Reading the Interface Between a Minibinder and a Decarboxylase

An aspartate projects from a helix of our target, 4-carboxymuconolactone decarboxylase from Burkholderiales, and both helices of a 63-residue minibinder lean against it. Nobody has measured binding here: every structure and outcome is a computed prediction.

Target sequence: MQDQQFHKGLATRREVMSDEFVDRAFAQATPFTMPIQEHISRNAWGDVWQREGLDRKTRSLVTVAMLTALGKQHELKGHVRGALNNGATVSEIQEVLLHAAVYCGIPASVDAFRTAAEVVDAPAT

Starting binder: STDIYSMILEDMEGRIKRAASRLADAIANGAPGSEIRRAKDRLVFVIESYLKVLKKKLEDEAQ

Predicted structure:
């Protein structure tokens, strides 16, 4: 039963982020960091991301905004790609970052624009 | 129940099958060399990822 939540989480994580993202996350995990990877897959992707109250595109855009505010550029880069994968447009990502500038600070938004540009300006793989 | 290593290794085995099928189809259909190269790279990447996780599982069990 707990395995079902983890498997659903892995499937959703692959669909939203990518196969390569998930493969890399677990390949880089160590015995020390593996518990947080299990927690992410089970409780973020296998629980919250399963809820129907927001669609996946909306959840991705909300995540981009929160990571911008937190200044988590590495995680932000992955989730910008994830948002595009789920049907967000470049324009919608720009609007989220502009909105974040007003409520979370211009410097955080400028940094997020730089990170997002790396994804937006890169060829799709 | 099944431990985390077994669950992710099983998931990655499915990923390997999918990547291998995509490469085989690209070759059979005469896809451009760049597409075949990308399919090879994806297959190699997931196999390398699988081996890294498998090694960690085996090292963890030896302790």

That aspartate is target Asp23, in a charged patch with Arg14, Asp19 and Glu20. Alongside lies a hydrophobic patch formed by target Phe6, Leu10, Phe26 and Met34. Each design edits the incumbent, the best binder so far, and is judged against it.

Q: What does p.Ile4Lys/p.Met7Phe do at the start of the binder's first helix?

A: Predicted binding is far weaker, so the starting binder stays. Its Ile4 rests on target Phe6, Met34 and Glu38, and its Met7 on target Asp3, Phe6 and His7. The variant cannot be placed reliably. Burying a charge or crowding in a rigid ring could each be responsible.

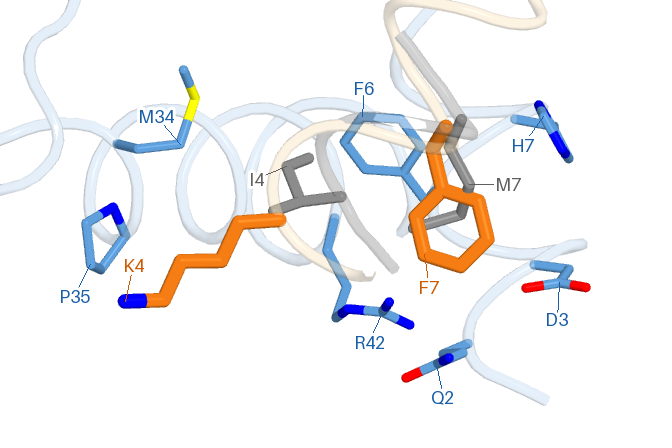
Close-up of p.Ile4Lys/p.Met7Phe, with old side chains gray, new ones orange, and target residues including Phe6, His7 and Met34 blue. Dashes in these pictures mark polar contacts in a single prediction; the description keeps to bonds found in a majority of the models.

Q: How about an arginine on each helix, p.Ile4Arg/p.Val46Arg?

A: The calculation strongly disfavors it. Binder Val46 lies against target Asp23, where arginine might seem welcome, yet no dependable pose emerges. A charge again replaces Ile4, suggesting that its largely oily surroundings want a hydrophobic partner, though Arg46 may also be too big.

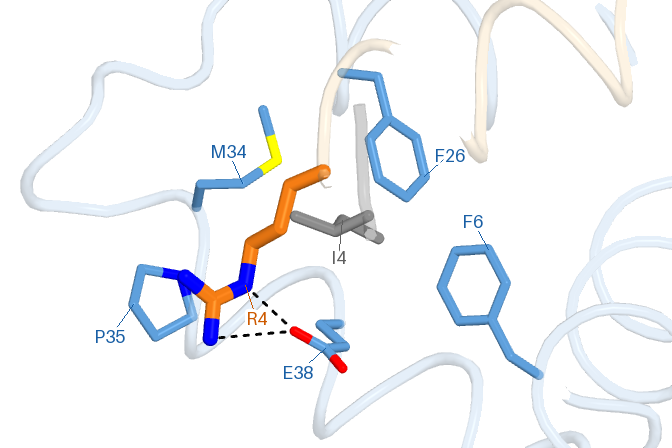
The edit p.Ile4Arg beside target Phe6, Met34 and Glu38.

Q: Where does p.Ile8His/p.Arg42Val leave us?

A: With a design much less likely to bind, by the model, and no trustworthy pose. In the incumbent, Ile8 meets target Leu10 and Phe26, while Arg42 pairs with target Glu20 and hydrogen-bonds to the Thr125 backbone. Histidine is more polar than isoleucine, and valine's side chain can make neither bond, so both edits plausibly cost something.

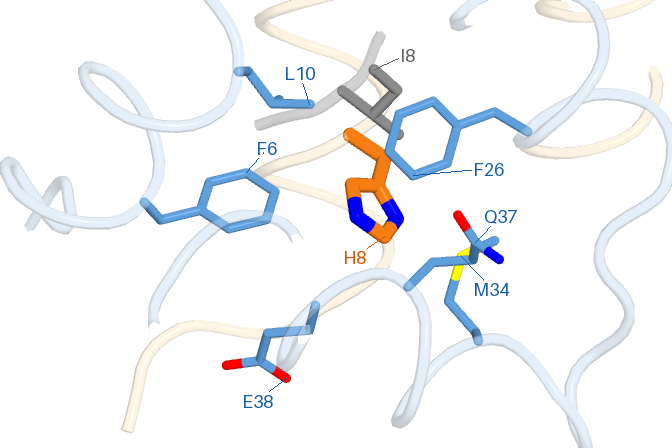
The edit p.Ile8His among target Phe6, Leu10, Phe26 and Met34.

Q: What happens midway along the first helix with p.Met12Tyr/p.Arg15Ser?

A: Predicted affinity rises sharply, and this becomes the incumbent. Binder Arg15 forms salt bridges with target Asp19, Glu20 and Asp23, but sits near the like charge of target Arg14. Ser15 instead hydrogen-bonds to target Arg14 and Asp23. Tyr12 keeps methionine's packing on target Asp23, reaches Phe26, and bonds to the Asp23 and Ala27 backbones. Relieved repulsion may matter, but this comparison cannot divide the credit.

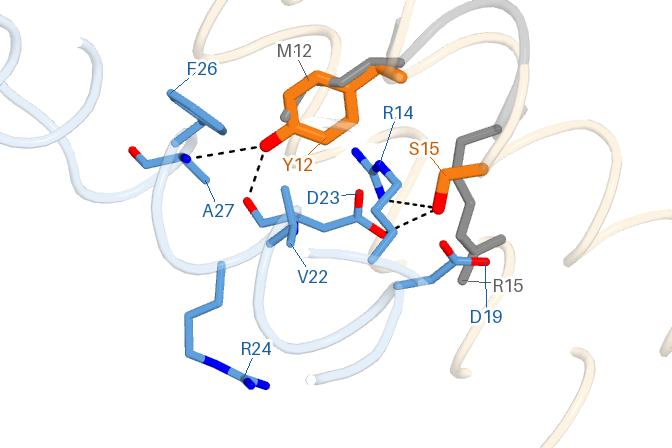
The edits p.Met12Tyr/p.Arg15Ser with target Arg14, Asp23, Phe26 and Ala27.

Q: And p.Met7Tyr/p.Asp11Gln, on the same helix?

A: This pair is predicted to destabilize the complex severely, leaving its geometry uncertain. Binder Asp11 lies against target Leu10 and forms a salt bridge with target Arg14, which neutral glutamine cannot reproduce. Tyrosine may also fit less easily than flexible Met7 beside target Phe6 and His7.

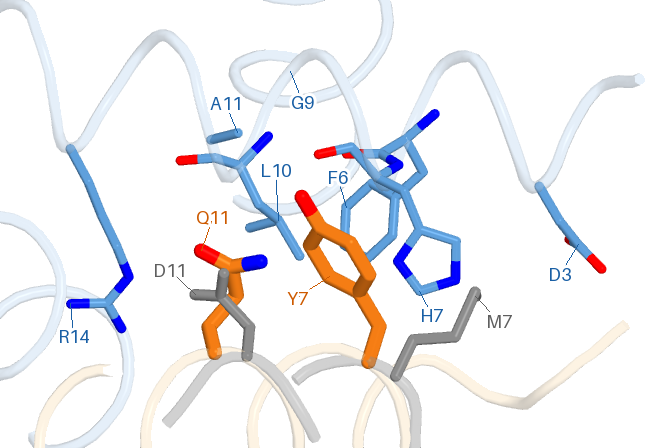
The edits p.Met7Tyr/p.Asp11Gln laid onto the incumbent's pose, near target Phe6, His7, Leu10 and Arg14.

Q: What do you expect from p.Ser15Asn/p.Phe45Asp?

A: Predicted affinity falls steeply. The incumbent's Ser15 bonds to target Arg14 and Asp23, and its Phe45, on the second helix, covers target Arg24. Without a credible new pose we can only infer a cause: aspartate removes a broad ring and brings negative charge near target Glu20 and Asp23. Asparagine's share is unknown.

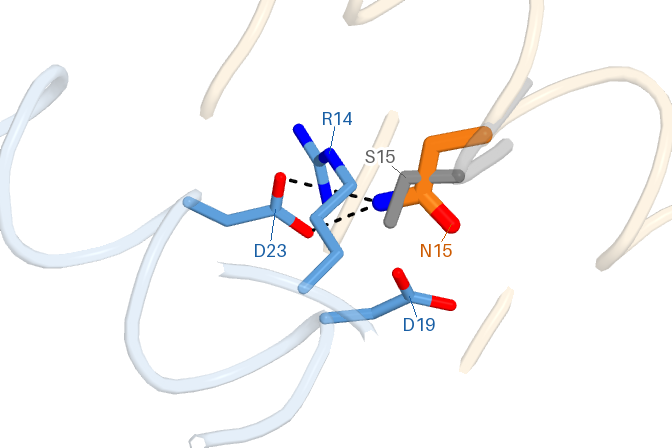
The edit p.Ser15Asn facing target Arg14, Asp19 and Asp23.

Q: Suppose the second helix takes aromatic rings, p.Arg38Tyr/p.Lys56Trp?

A: Predicted binding is weaker, and the incumbent holds. Binder Arg38 has no steady partner, whereas Tyr38 bonds to target Glu20 and touches Thr125. Trp56 trades lysine's hydrogen bond to the target Ala29 backbone for packing on target Ala29, Thr30, Pro31 and Met34. The lost bond may count, but the contacts do not readily explain the decline.

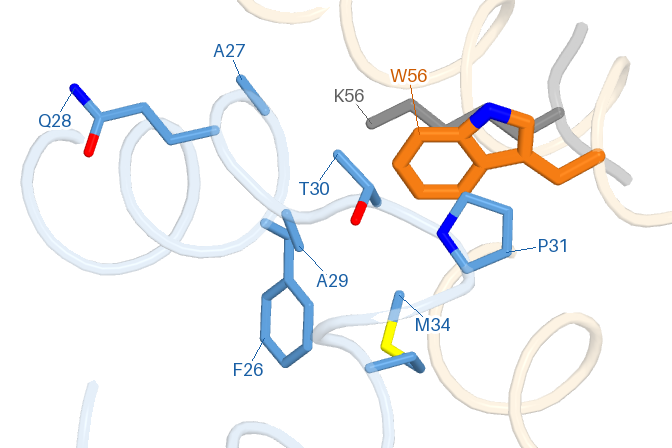
The edit p.Lys56Trp against target Ala29, Thr30, Pro31 and Met34.

Q: How do the new charges of p.Asp11Arg/p.Ser49Asp fare?

A: They are heavily disfavored by the calculation, which settles on no clear arrangement. Arg11 puts a positive charge where the binder had a salt bridge to target Arg14. Ser49, which only grazes target Asp23 and Ala27, becomes an acid beside an acid. Repulsion is plausible at both places.

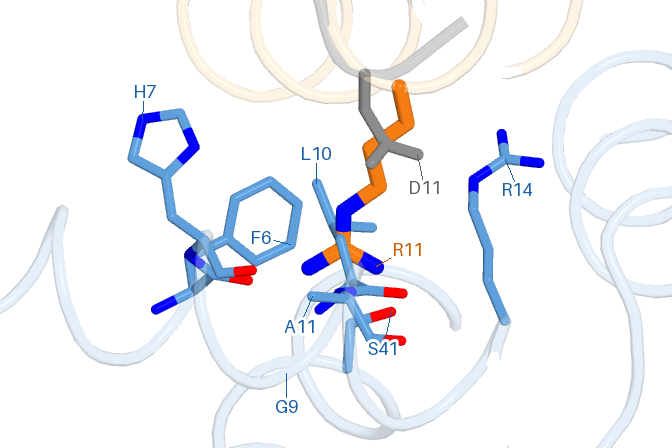
The edit p.Asp11Arg laid onto the incumbent's pose, near target Leu10 and Arg14.

Q: What if we trim side chains, with p.Asp11Ala/p.Arg42Ala?

A: By the model, binding becomes far less likely, and the binder's placement is unresolved. Alanine can preserve neither Asp11's salt bridge to target Arg14 nor the one Arg42 now makes to target Asp23. These charge pairs probably matter, although we cannot weigh them separately.

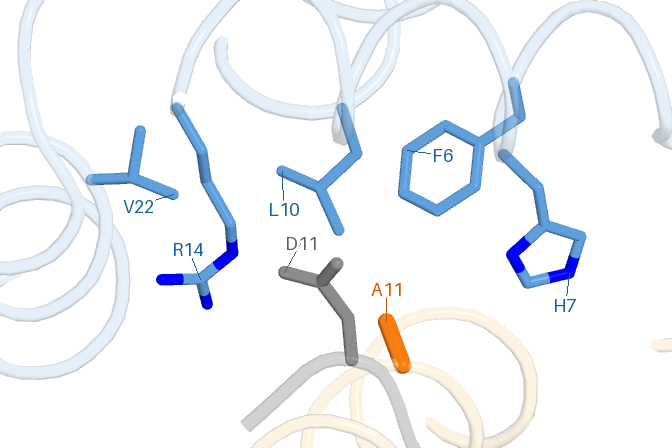
The edit p.Asp11Ala opposite target His7, Leu10 and Arg14.

Q: What follows from p.Arg22Tyr/p.Ser49Lys, one edit on each helix?

A: A large fall in predicted affinity, with no reliable structure to inspect. Binder Arg22 only brushes target Thr125, and Ser49 is similarly light on target Asp23 and Ala27. Those contacts explain little. Perhaps position 49 lacks room for lysine despite the attractive charge.

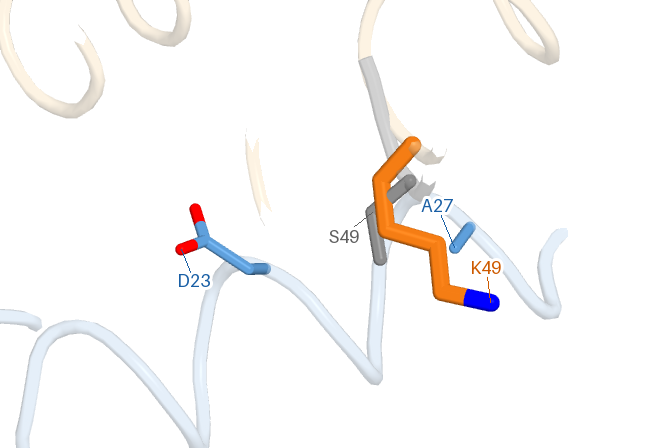
The edit p.Ser49Lys next to target Asp23 and Ala27.

Q: Does p.Glu10Gln/p.Arg22Lys, within the first helix, shift the prediction?

A: Predicted binding is about the same, so we keep the incumbent. Binder Glu10 skims target His7, while Gln10 has no lasting contact. Lys22, like arginine, hardly reaches target Thr125. Both positions look peripheral, at least for such conservative edits.

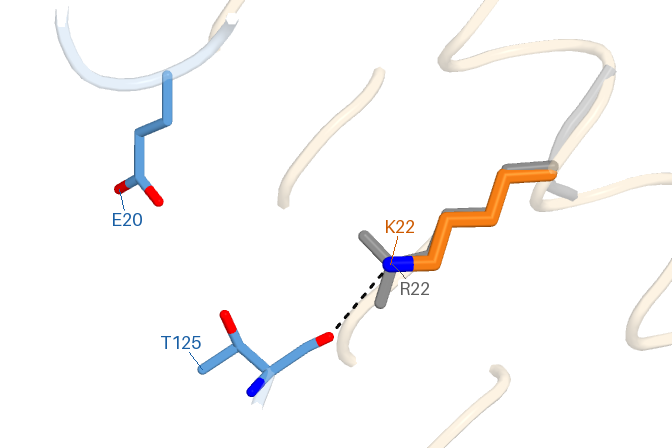
The edit p.Arg22Lys with target Glu20 and Thr125.

Q: What about p.Asp3Glu/p.Tyr12Met, also in the first helix?

A: Predicted binding is stronger, and both edits carry forward. Glu3 just reaches target Met1, where binder Asp3 has no steady contact. Met12 stays on target Asp23 but gives up tyrosine's backbone bonds and its contact with target Phe26. Meanwhile binder Phe45, Ser49 and Lys56 gain contacts with target Glu20, Asp23 and Phe26, respectively, so the second helix may seat better. This hints that Ser15 drove the earlier gain.

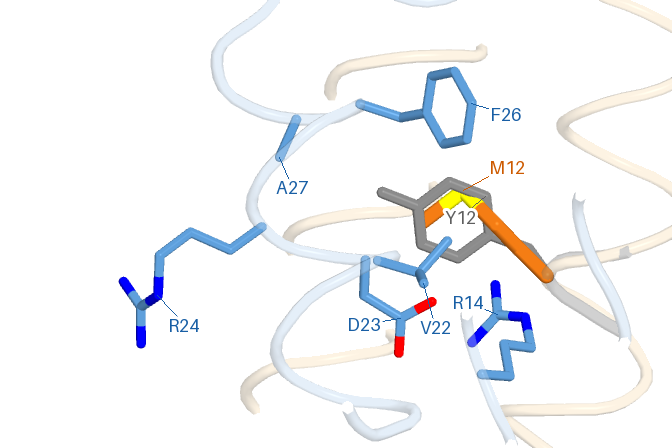
The edit p.Tyr12Met near target Asp23, Phe26 and Ala27.

Q: How does the target receive two lysines, p.Ile8Lys/p.Arg42Lys?

A: They are predicted to destabilize the complex greatly. Binder Ile8 nestles among target Phe6, Phe26 and Met34, and Lys8 retains only Phe26. Lys42 loses arginine's salt bridge to target Asp23 and merely grazes Glu20 and Thr125. A charge in the hydrophobic patch is a likely cost, though position 42 again changes alongside position 8.

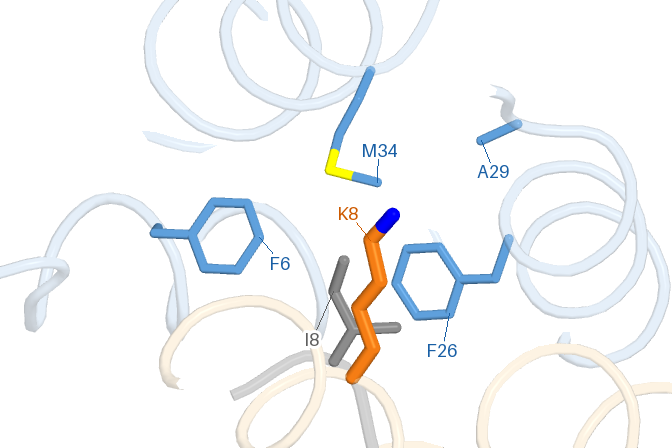
The edit p.Ile8Lys among target Phe6, Phe26 and Met34.

Q: What comes of p.Val46Ala/p.Asp60Leu on the second helix?

A: The calculation favors it, making it the incumbent. Ala46 eases off target Asp23, against which valine packs. Leu60 settles on target Pro31, whereas Asp60 has no regular partner. Binder Ser15 also gains contact with target Asp19, and Arg42 bonds to the target Thr125 backbone. Less crowding, added hydrophobic contact, or both could explain it.

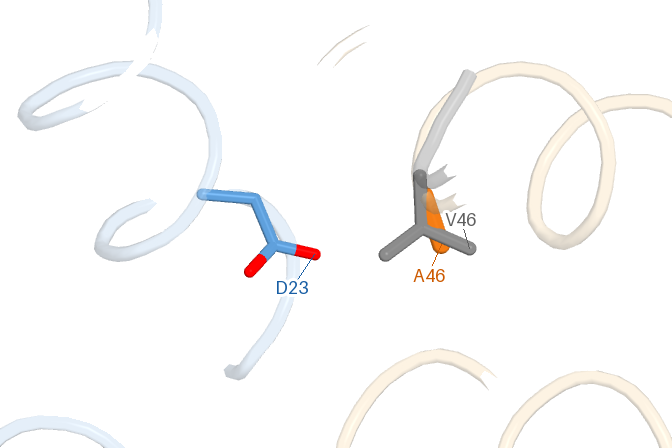
The edit p.Val46Ala beside target Asp23.

Q: How does p.Ser15Arg/p.Ala46Tyr compare?

A: Predicted binding is much weaker. Arg15 loses serine's hydrogen bond to target Asp23 and again approaches the positive target Arg14, this time without salt bridges. Tyr46 spreads over target Asp19, Glu20 and Asp23, where alanine scarcely touches Asp23. Repulsion and crowding of the acidic patch are both reasonable suspects.

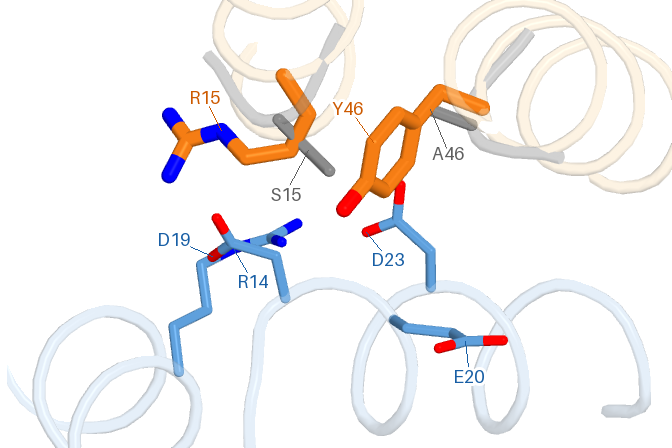
The edits p.Ser15Arg/p.Ala46Tyr facing target Arg14, Asp19, Glu20 and Asp23.

Q: What would you guess for p.Phe45Tyr/p.Lys56Val?

A: Predicted affinity is essentially unchanged, and neither edit is kept. Tyr45 lies on target Glu20 and Arg24 just as phenylalanine does. Val56 exchanges lysine's bonds to the target Ala27 and Ala29 backbones for contact with Pro31, so those bonds appear replaceable.

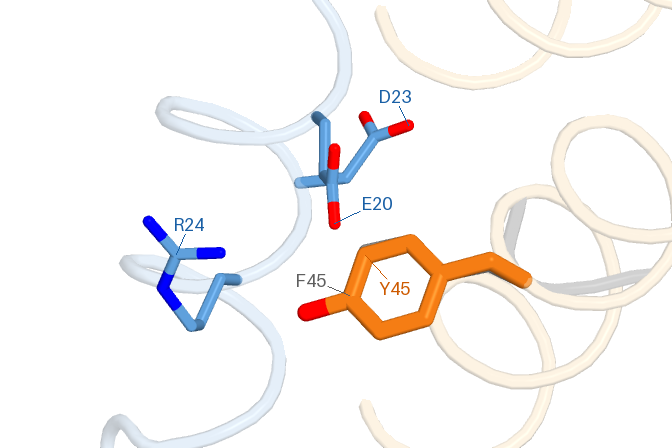
The edit p.Phe45Tyr with target Glu20, Asp23 and Arg24.

Q: And smaller side chains early in the first helix, p.Tyr5Ala/p.Met7Val?

A: The model finds binding about equally likely, and the incumbent stays. Ala5 gives up tyrosine's contact with target Met34. Val7 loses methionine's reach to target Asp3 but keeps Phe6 and His7. The extra bulk seems dispensable here.

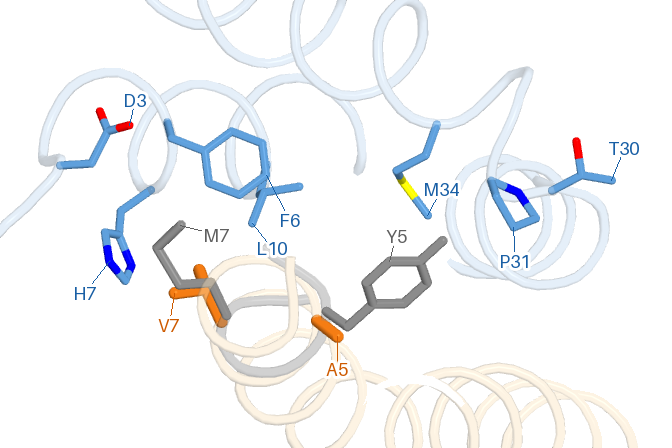
The edits p.Tyr5Ala/p.Met7Val near target Asp3, Phe6, His7 and Met34.

Q: What is the effect of p.Ser15His/p.Lys52Ala?

A: The calculation has no real preference, so the incumbent remains. His15 keeps serine's hydrogen bond to target Asp23 while lying against Asp19, Glu20 and Asp23, so position 15 apparently need not be tiny. On the second helix, Ala52 touches target Ala27 as lysine does.

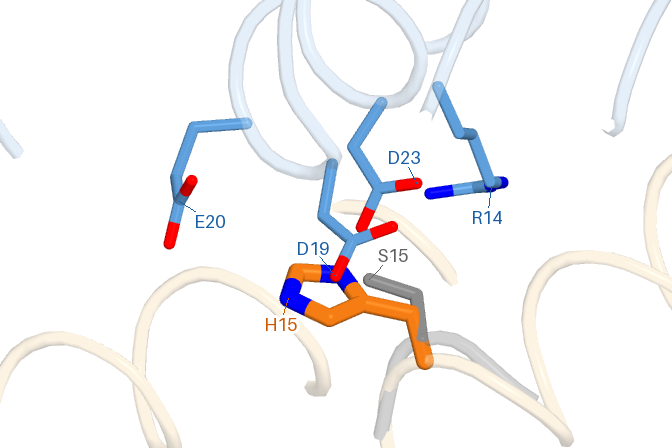
The edit p.Ser15His among target Arg14, Asp19, Glu20 and Asp23.

The best design overall differs from the start by p.Asp3Glu/p.Arg15Ser/p.Val46Ala/p.Asp60Leu. Its predicted binding is far stronger, and its interface is modelled with confidence.

Final binder: STEIYSMILEDMEGSIKRAASRLADAIANGAPGSEIRRAKDRLVFAIESYLKVLKKKLELEAQ

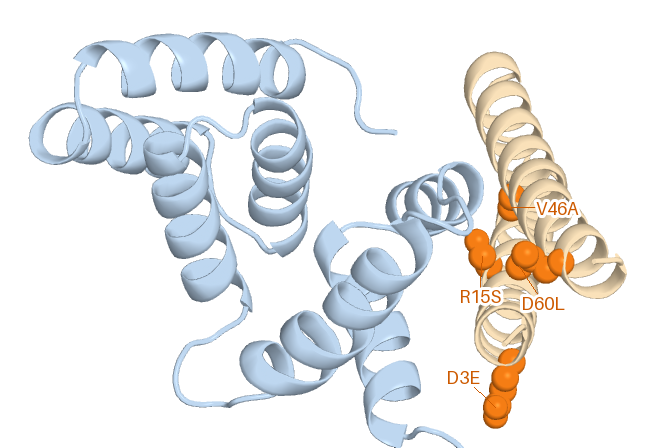
The whole final complex, with the target pale blue, the binder pale orange, and side chains that differ from the start as orange spheres.

So what does this target want? Because the edits come in pairs, lessons about single positions are inferences. At the hydrophobic patch, the predictions favor nonpolar side chains: binder Ile4 and Ile8 over target Phe6, Phe26 and Met34, with methionine or valine at position 7. Binder Met12 lies on target Asp23, Val53 on target Phe26 and Leu60 on target Pro31.

At the charged patch, they favor binder Asp11 opposite target Arg14, and a neutral hydrogen-bonding residue at 15, serine or histidine, for target Asp23. They also favor keeping Arg42, an aromatic ring at 45, and small residues at 46 and 49. Binder positions 5 and 52 tolerate alanine.

The designs they disfavor put polar or charged groups at 4 or 8, rings at 7, arginine at 15, bulk at 46 or charge at 49, or remove the acid at 11. Above all, the predictions favor covering the hydrophobic patch and matching target Arg14 while leaving target Asp23 uncrowded.